The target is the eukaryotic U6 snRNA-associated Sm-like protein LSm8.

Target sequence: MSQLMSYVDRRVSVIMNDGRLVVGTLRGLDQMTNIIMQACQERIFSEDDGVEVVNLGLYLIRGDNIAVVGLIDEEADKELDLDALRGEPLTPLTH

Starting binder sequence: GPKTIEEIVELFDDDSPEFKEFKKKLKKNKGNPLKQLQILLQFLLDNPEHPVAKKIKEFFGVEDGILIFNFVIIQRDENGKFILFLPSPKSLSQ

Nothing here was measured in a lab: every structure was computed, and every effect was judged by prediction.

## Design 1: position 71

We began in a loop of the binder, changing phenylalanine 71 to methionine, and the modelled interface was essentially unchanged. The starting binder could not be placed reliably on the target, and a more flexible hydrophobic side chain did not remedy that. The starting sequence remained the current lead.

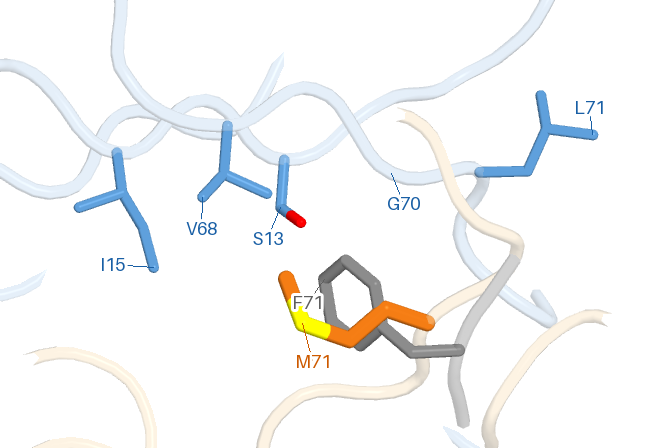
Phenylalanine 71 to methionine near target Ser13, Ile15 and Val68, with the old side chain gray, the new one orange and target residues blue. The close-ups each come from a single predicted structure, whose polar contacts are dashed; the discussion ignores those that don't recur across predictions.

## Design 2: position 66

Changing isoleucine 66 to glutamate, also in a loop, made no real difference to the prediction. A hydrophobic group became a charged one, but with the docking uncertain on both sides of the comparison, we learned little about the position. Isoleucine stayed.

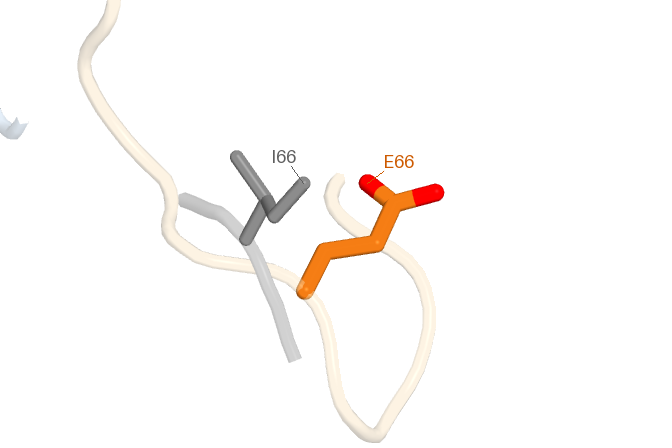
Isoleucine 66 to glutamate, with the old binder laid onto the new pose and no target residue near enough to draw.

## Design 3: position 82

In the binder's third strand, phenylalanine 82 to leucine left predicted binding about where it was. The smaller, nonaromatic side chain gave no more settled a complex than the ring had, and it was set aside.

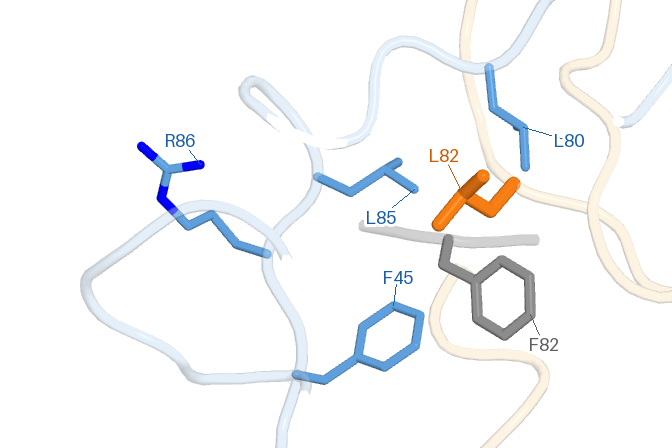
Phenylalanine 82 to leucine beside target Phe45, Leu80, Leu85 and Arg86.

## Design 4: position 72

Valine 72 to arginine, in the second strand, was predicted to be neutral. Even with a long, positive side chain here, the binder found no dependable place on the target, so there were no contacts to interpret. The current lead was still the starting sequence.

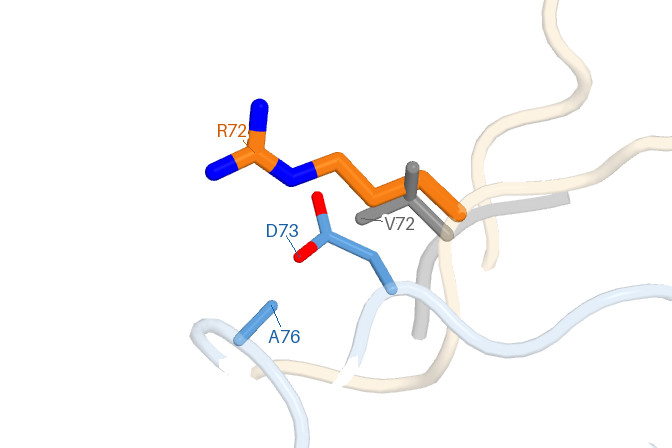
Valine 72 to arginine near target Asp73 and Ala76.

## Design 5: position 64

With aspartate 64 to asparagine, in a binder loop, the modelled interface improved. A credible complex appeared, in which Asn64 hydrogen-bonded to target Thr33 and to the backbone of target Gln31.

These two side chains have almost the same shape, but asparagine is uncharged and can donate hydrogen bonds, whereas ionized aspartate only accepts them. A neutral donor probably suited this spot better. This design became the current lead.

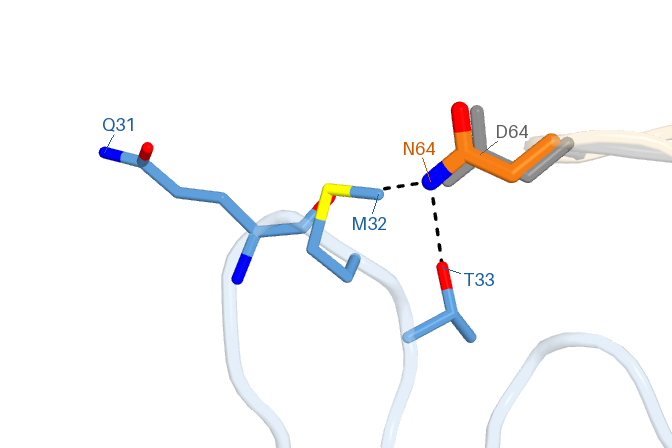
Aspartate 64 to asparagine beside target Gln31, Met32 and Thr33.

## Design 6: position 45

Leucine 45 to lysine, in the binder's third helix, was predicted to be tolerated, without a gain. Both residues rested against target His95, as the carbon stretch of lysine could plausibly stand in for leucine. A backbone hydrogen bond to His95 gave way to a bond to the backbone of target Thr94.

Elsewhere, binder Arg76 gained a hydrogen bond to the backbone of target Ala84, while binder Leu67 lost touch with target Val68. The exchanges seemed to balance, and we kept leucine.

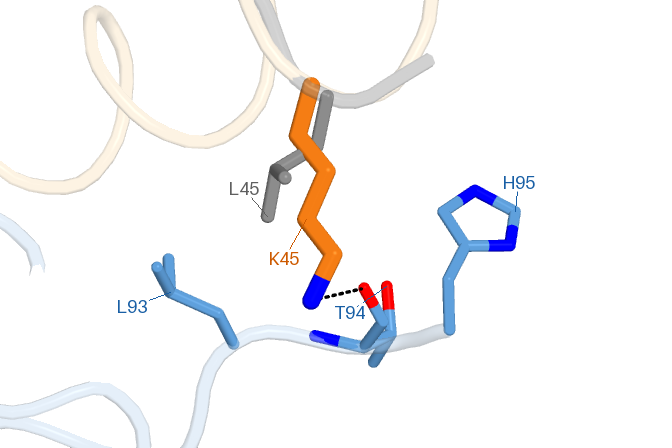
Leucine 45 to lysine alongside target Leu93, Thr94 and His95.

## Design 7: position 76

The binder was predicted to bind more tightly after the change of arginine 76 to glutamine, in its second strand. Arginine had only grazed target Asp81, Ala84 and Leu85, forming no salt bridge with the aspartate. Glutamine settled against Leu85, suggesting that a shorter, neutral side chain fitted more easily beside this hydrophobic residue. The current lead now carried both Asn64 and Gln76.

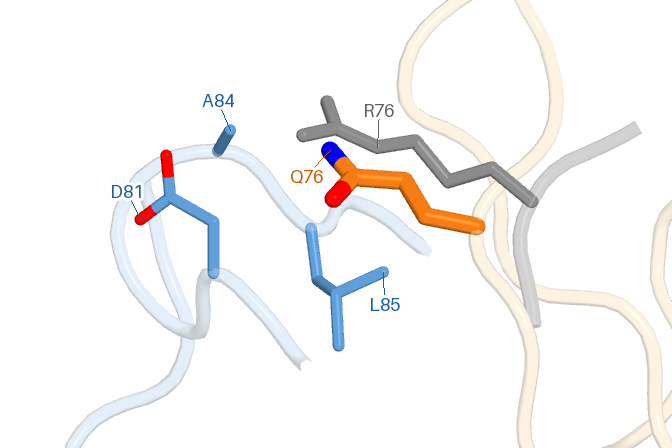
Arginine 76 to glutamine near target Asp81, Ala84 and Leu85.

## Design 8: position 72

When we changed valine 72 to glutamate, the modelled interface deteriorated. Valine had lain against target Gly70 while its backbone paired with target Leu71 and Asp73. With glutamate, the binder's placement became uncertain again.

Valine favors extended strands, and glutamate may have disturbed that pairing or brought its charge too near Asp73. The earlier arginine had been tried when there was no stable arrangement to lose, so it was no evidence that charge belonged here. Valine stayed.

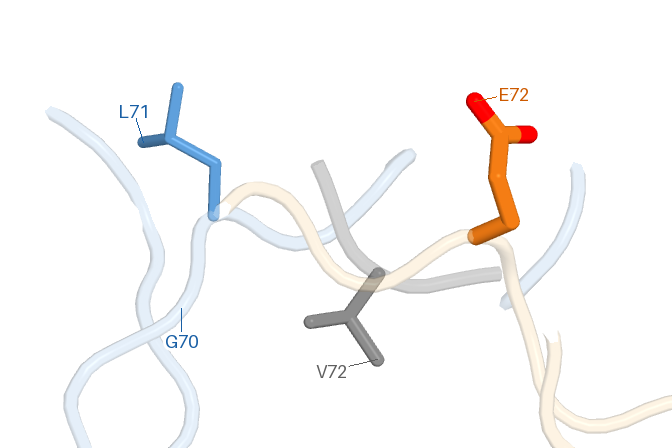
Valine 72 to glutamate next to target Gly70 and Leu71.

## Design 9: position 68

Isoleucine 68 to proline, in the first strand, was predicted to be severely damaging. Isoleucine had nestled against Gln3 and Tyr7 of a target helix, and afterwards no reliable complex remained. Proline lacks a backbone NH and restricts the chain's geometry, so it probably distorted the strand as well as removing that packing. The change was dropped.

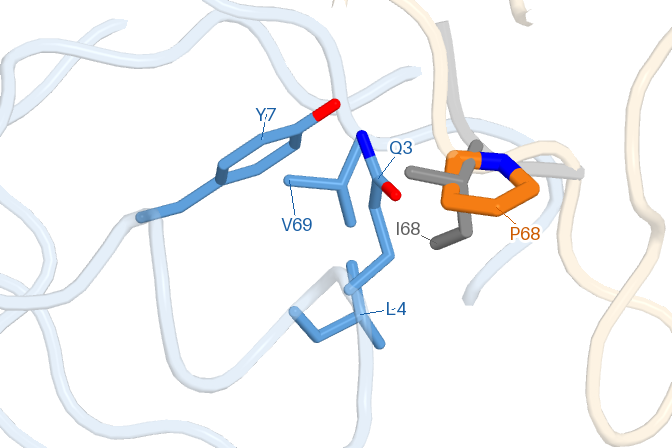
Isoleucine 68 to proline among target Gln3, Leu4, Tyr7 and Val69.

## Design 10: position 74

Predicted binding held about steady with isoleucine 74 to serine, in the second strand. Isoleucine had contacted target Leu80, while the small, polar serine merely brushed Leu80 and Leu85.

Nearby, binder Asn70 gained packing and a backbone-directed hydrogen bond with target Leu71, and binder Phe71 reached target Ser13. However, hydrogen bonds from the backbones of binder Phe69 and Val72, to target Tyr7 and Leu71 respectively, disappeared. Either isoleucine had contributed little or the rearrangement compensated. The current lead stood.

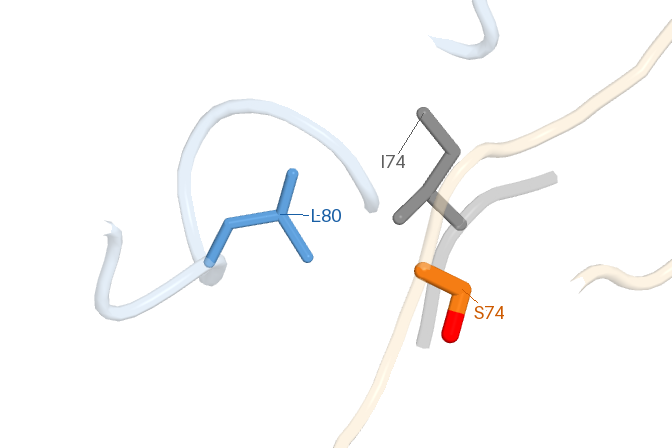
Isoleucine 74 to serine beside target Leu80.

## Design 11: position 69

Phenylalanine 69 to glutamine, in the first strand, gave a binder predicted to bind more weakly. Its backbone hydrogen bonds to target Tyr7 and Val69 survived, but the ring's packing on target Val68 was gone. That pointed to a role for the side chain beyond strand pairing: it covered a hydrophobic surface that a polar amide served poorly. We retained phenylalanine.

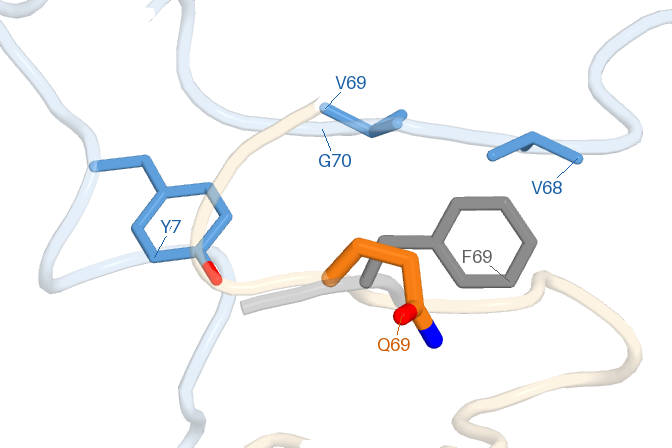
Phenylalanine 69 to glutamine near target Tyr7, Val68, Val69 and Gly70.

## Design 12: position 35

In the third helix, changing lysine 35 to asparagine made the modelled interface deteriorate. Lysine had lain along target Glu88 and formed a salt bridge with it. Asparagine made only glancing contact with target Glu88 and Pro89, and binder Leu67 also slipped away from target Val68. The loss of reach and positive charge was the likeliest explanation, and lysine stayed.

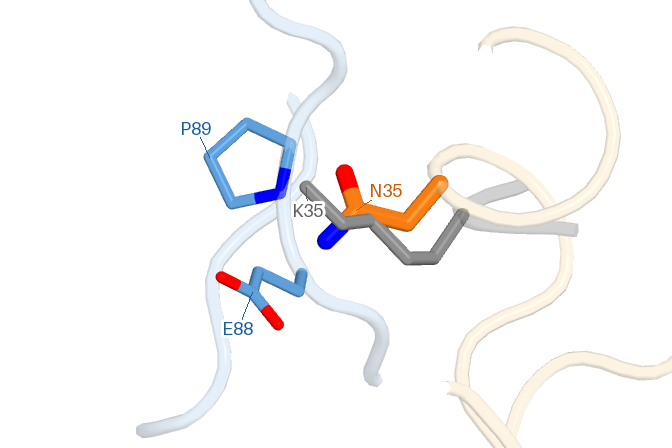
Lysine 35 to asparagine beside target Glu88 and Pro89.

## Design 13: position 68

For isoleucine 68 to tyrosine, the prediction was much weaker binding. In place of isoleucine's fit against target Gln3 and Tyr7, there was no trustworthy docking at all. Tyrosine is comfortable in strands, so unlike proline it probably ran into trouble through size, with too little room for a rigid ring against the target helix. It was not carried forward.

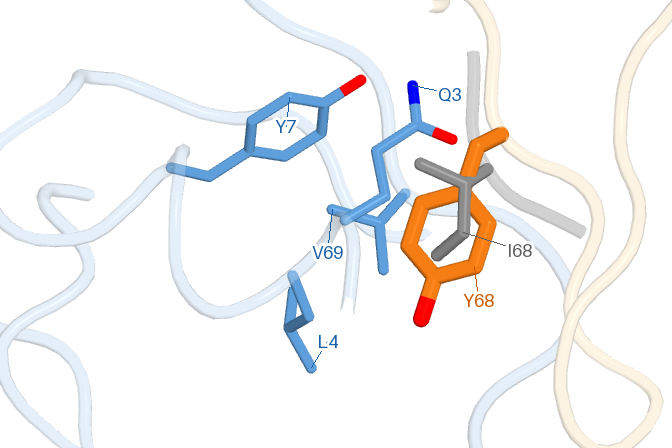
Isoleucine 68 to tyrosine among target Gln3, Leu4, Tyr7 and Val69.

## Design 14: position 68

Isoleucine 68 to valine was predicted to be damaging, though less so than proline or tyrosine. Valine kept the contacts with target Gln3 and Tyr7 and even added Leu4, so the contacts alone did not explain the decline. With one carbon fewer, it may have filled the space less snugly. Together, the three replacements suggested a site particular about both size and shape, and isoleucine remained.

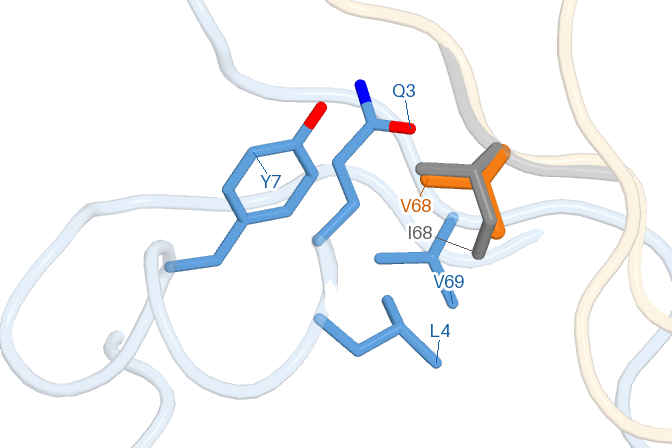
Isoleucine 68 to valine among target Gln3, Leu4, Tyr7 and Val69.

## Design 15: position 66

Back in the loop, isoleucine 66 to arginine weakened predicted binding. The binder's isoleucine had touched target Thr33, Ile66, Val68 and Val69. Arginine kept the first two, added target Gly63, and hydrogen-bonded to the backbones of target Gly63 and Ile66, but it left both valines. Binder Ile68 picked up target Val69, while binder Leu45 lost target His95.

The new polar bonds apparently did not repay the lost hydrophobic packing. Glutamate, tried before the binder had docked convincingly, could not have revealed such a cost. We kept the current lead.

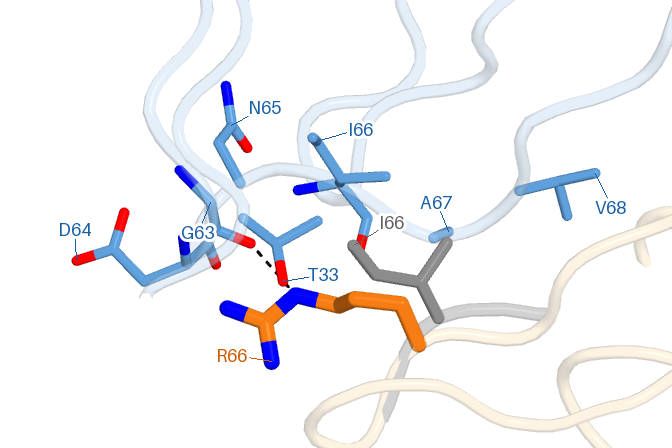
Isoleucine 66 to arginine near target Thr33, Gly63, Ile66 and Val68.

## Design 16: position 41

Leucine 41 to tyrosine, in the third helix, was predicted to be tolerated but no better. Tyrosine preserved leucine's contacts with target Val68 and Leu93 and extended to Ala67. Binder Phe69 gained target Gly70, but binder Gln38 lost its hydrogen bond and packing with target Thr91. There seemed to be room for a ring, at some cost one helical turn away, and leucine stayed.

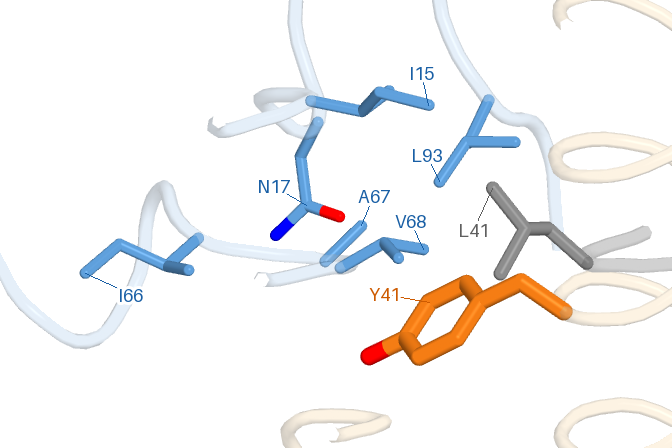
Leucine 41 to tyrosine near target Ala67, Val68 and Leu93.

## Design 17: position 74

After the change of isoleucine 74 to phenylalanine, the modelled interface improved greatly. The ring kept the contact with target Leu80 and also reached target Ser13. Binder Val72 gained packing on target Ile72, binder Gln76 on target Leu80, and binder Asn32 on target Glu88. Binder Gln38 and Leu67 gave up target Leu90 and Val68, respectively.

Since serine had cost little here, isoleucine may have left this space underused, while the larger ring could span it and help seat the strand. This design became the current lead.

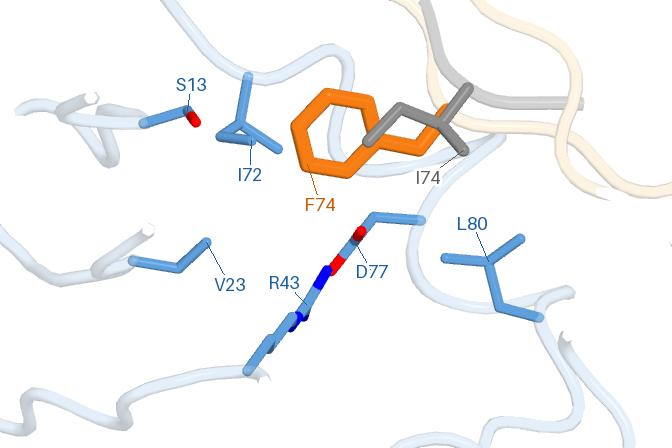
Isoleucine 74 to phenylalanine among target Ser13, Val23, Arg43, Ile72, Asp77 and Leu80.

## Design 18: position 37

Leucine 37 to phenylalanine, in the third helix, was predicted to bind far more weakly. Like leucine, the ring touched target Ile15, and it added target Val68, while binder Gln38 gained a hydrogen bond to the backbone of target Pro92. But binder Val72 lost target Ile72, and binder Phe74 lost target Ser13.

Both contacts had arrived with the previous improvement. The extra bulk may therefore have pushed the second strand out of position, and we kept leucine.

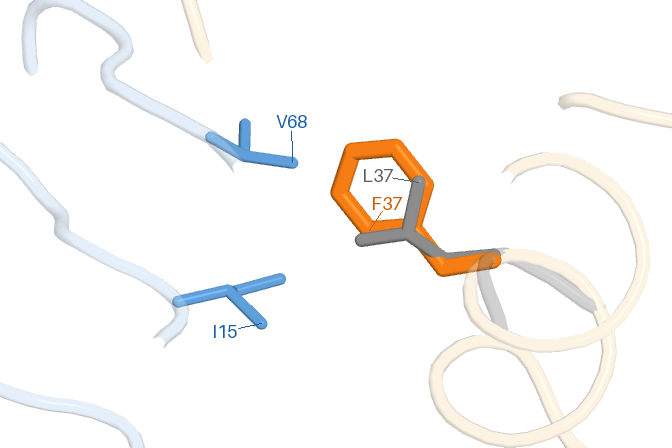
Leucine 37 to phenylalanine against target Ile15 and Val68.

## What the predictions favored

The best binder was design 17, which combined aspartate 64 to asparagine, arginine 76 to glutamine and isoleucine 74 to phenylalanine. Its modelled interface was far better than that of the start, and was predicted with confidence.

Final binder sequence: GPKTIEEIVELFDDDSPEFKEFKKKLKKNKGNPLKQLQILLQFLLDNPEHPVAKKIKEFFGVENGILIFNFVIFQQDENGKFILFLPSPKSLSQ

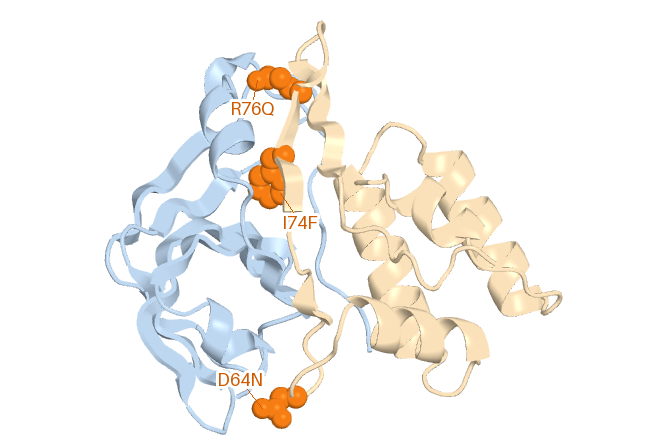
The final complex, with the target pale blue, the binder pale orange and side chains differing from the start as orange spheres.

The modelled complex rested on backbone pairing. Binder Leu67, Phe69 and Val72 ran along the target from Ala67 to Asp73, and binder Gly80 and Phe82 paired with target Arg86. Around that framework, the predictions favored fitted hydrophobic side chains on the binder: isoleucine at 66 and 68, phenylalanine at 69, valine at 72, leucine at 37, and a ring at 74 spanning target Ser13 and Leu80.

Among polar residues, they favored neutral amides at 64, by target Gln31 and Thr33, and at 76, by target Leu85. Lysine was preferred at 35, facing target Glu88, although the final model showed packing there without the salt bridge. Binder positions 41 and 45 were more forgiving, accepting tyrosine and lysine respectively.

The predictions argued against proline, tyrosine or even valine at 68, arginine at 66, glutamine at 69, glutamate at 72, asparagine at 35 and phenylalanine at 37. Above all, they favored adding bulk only where this target had room for it, with the strand pairing and neighboring packing left intact.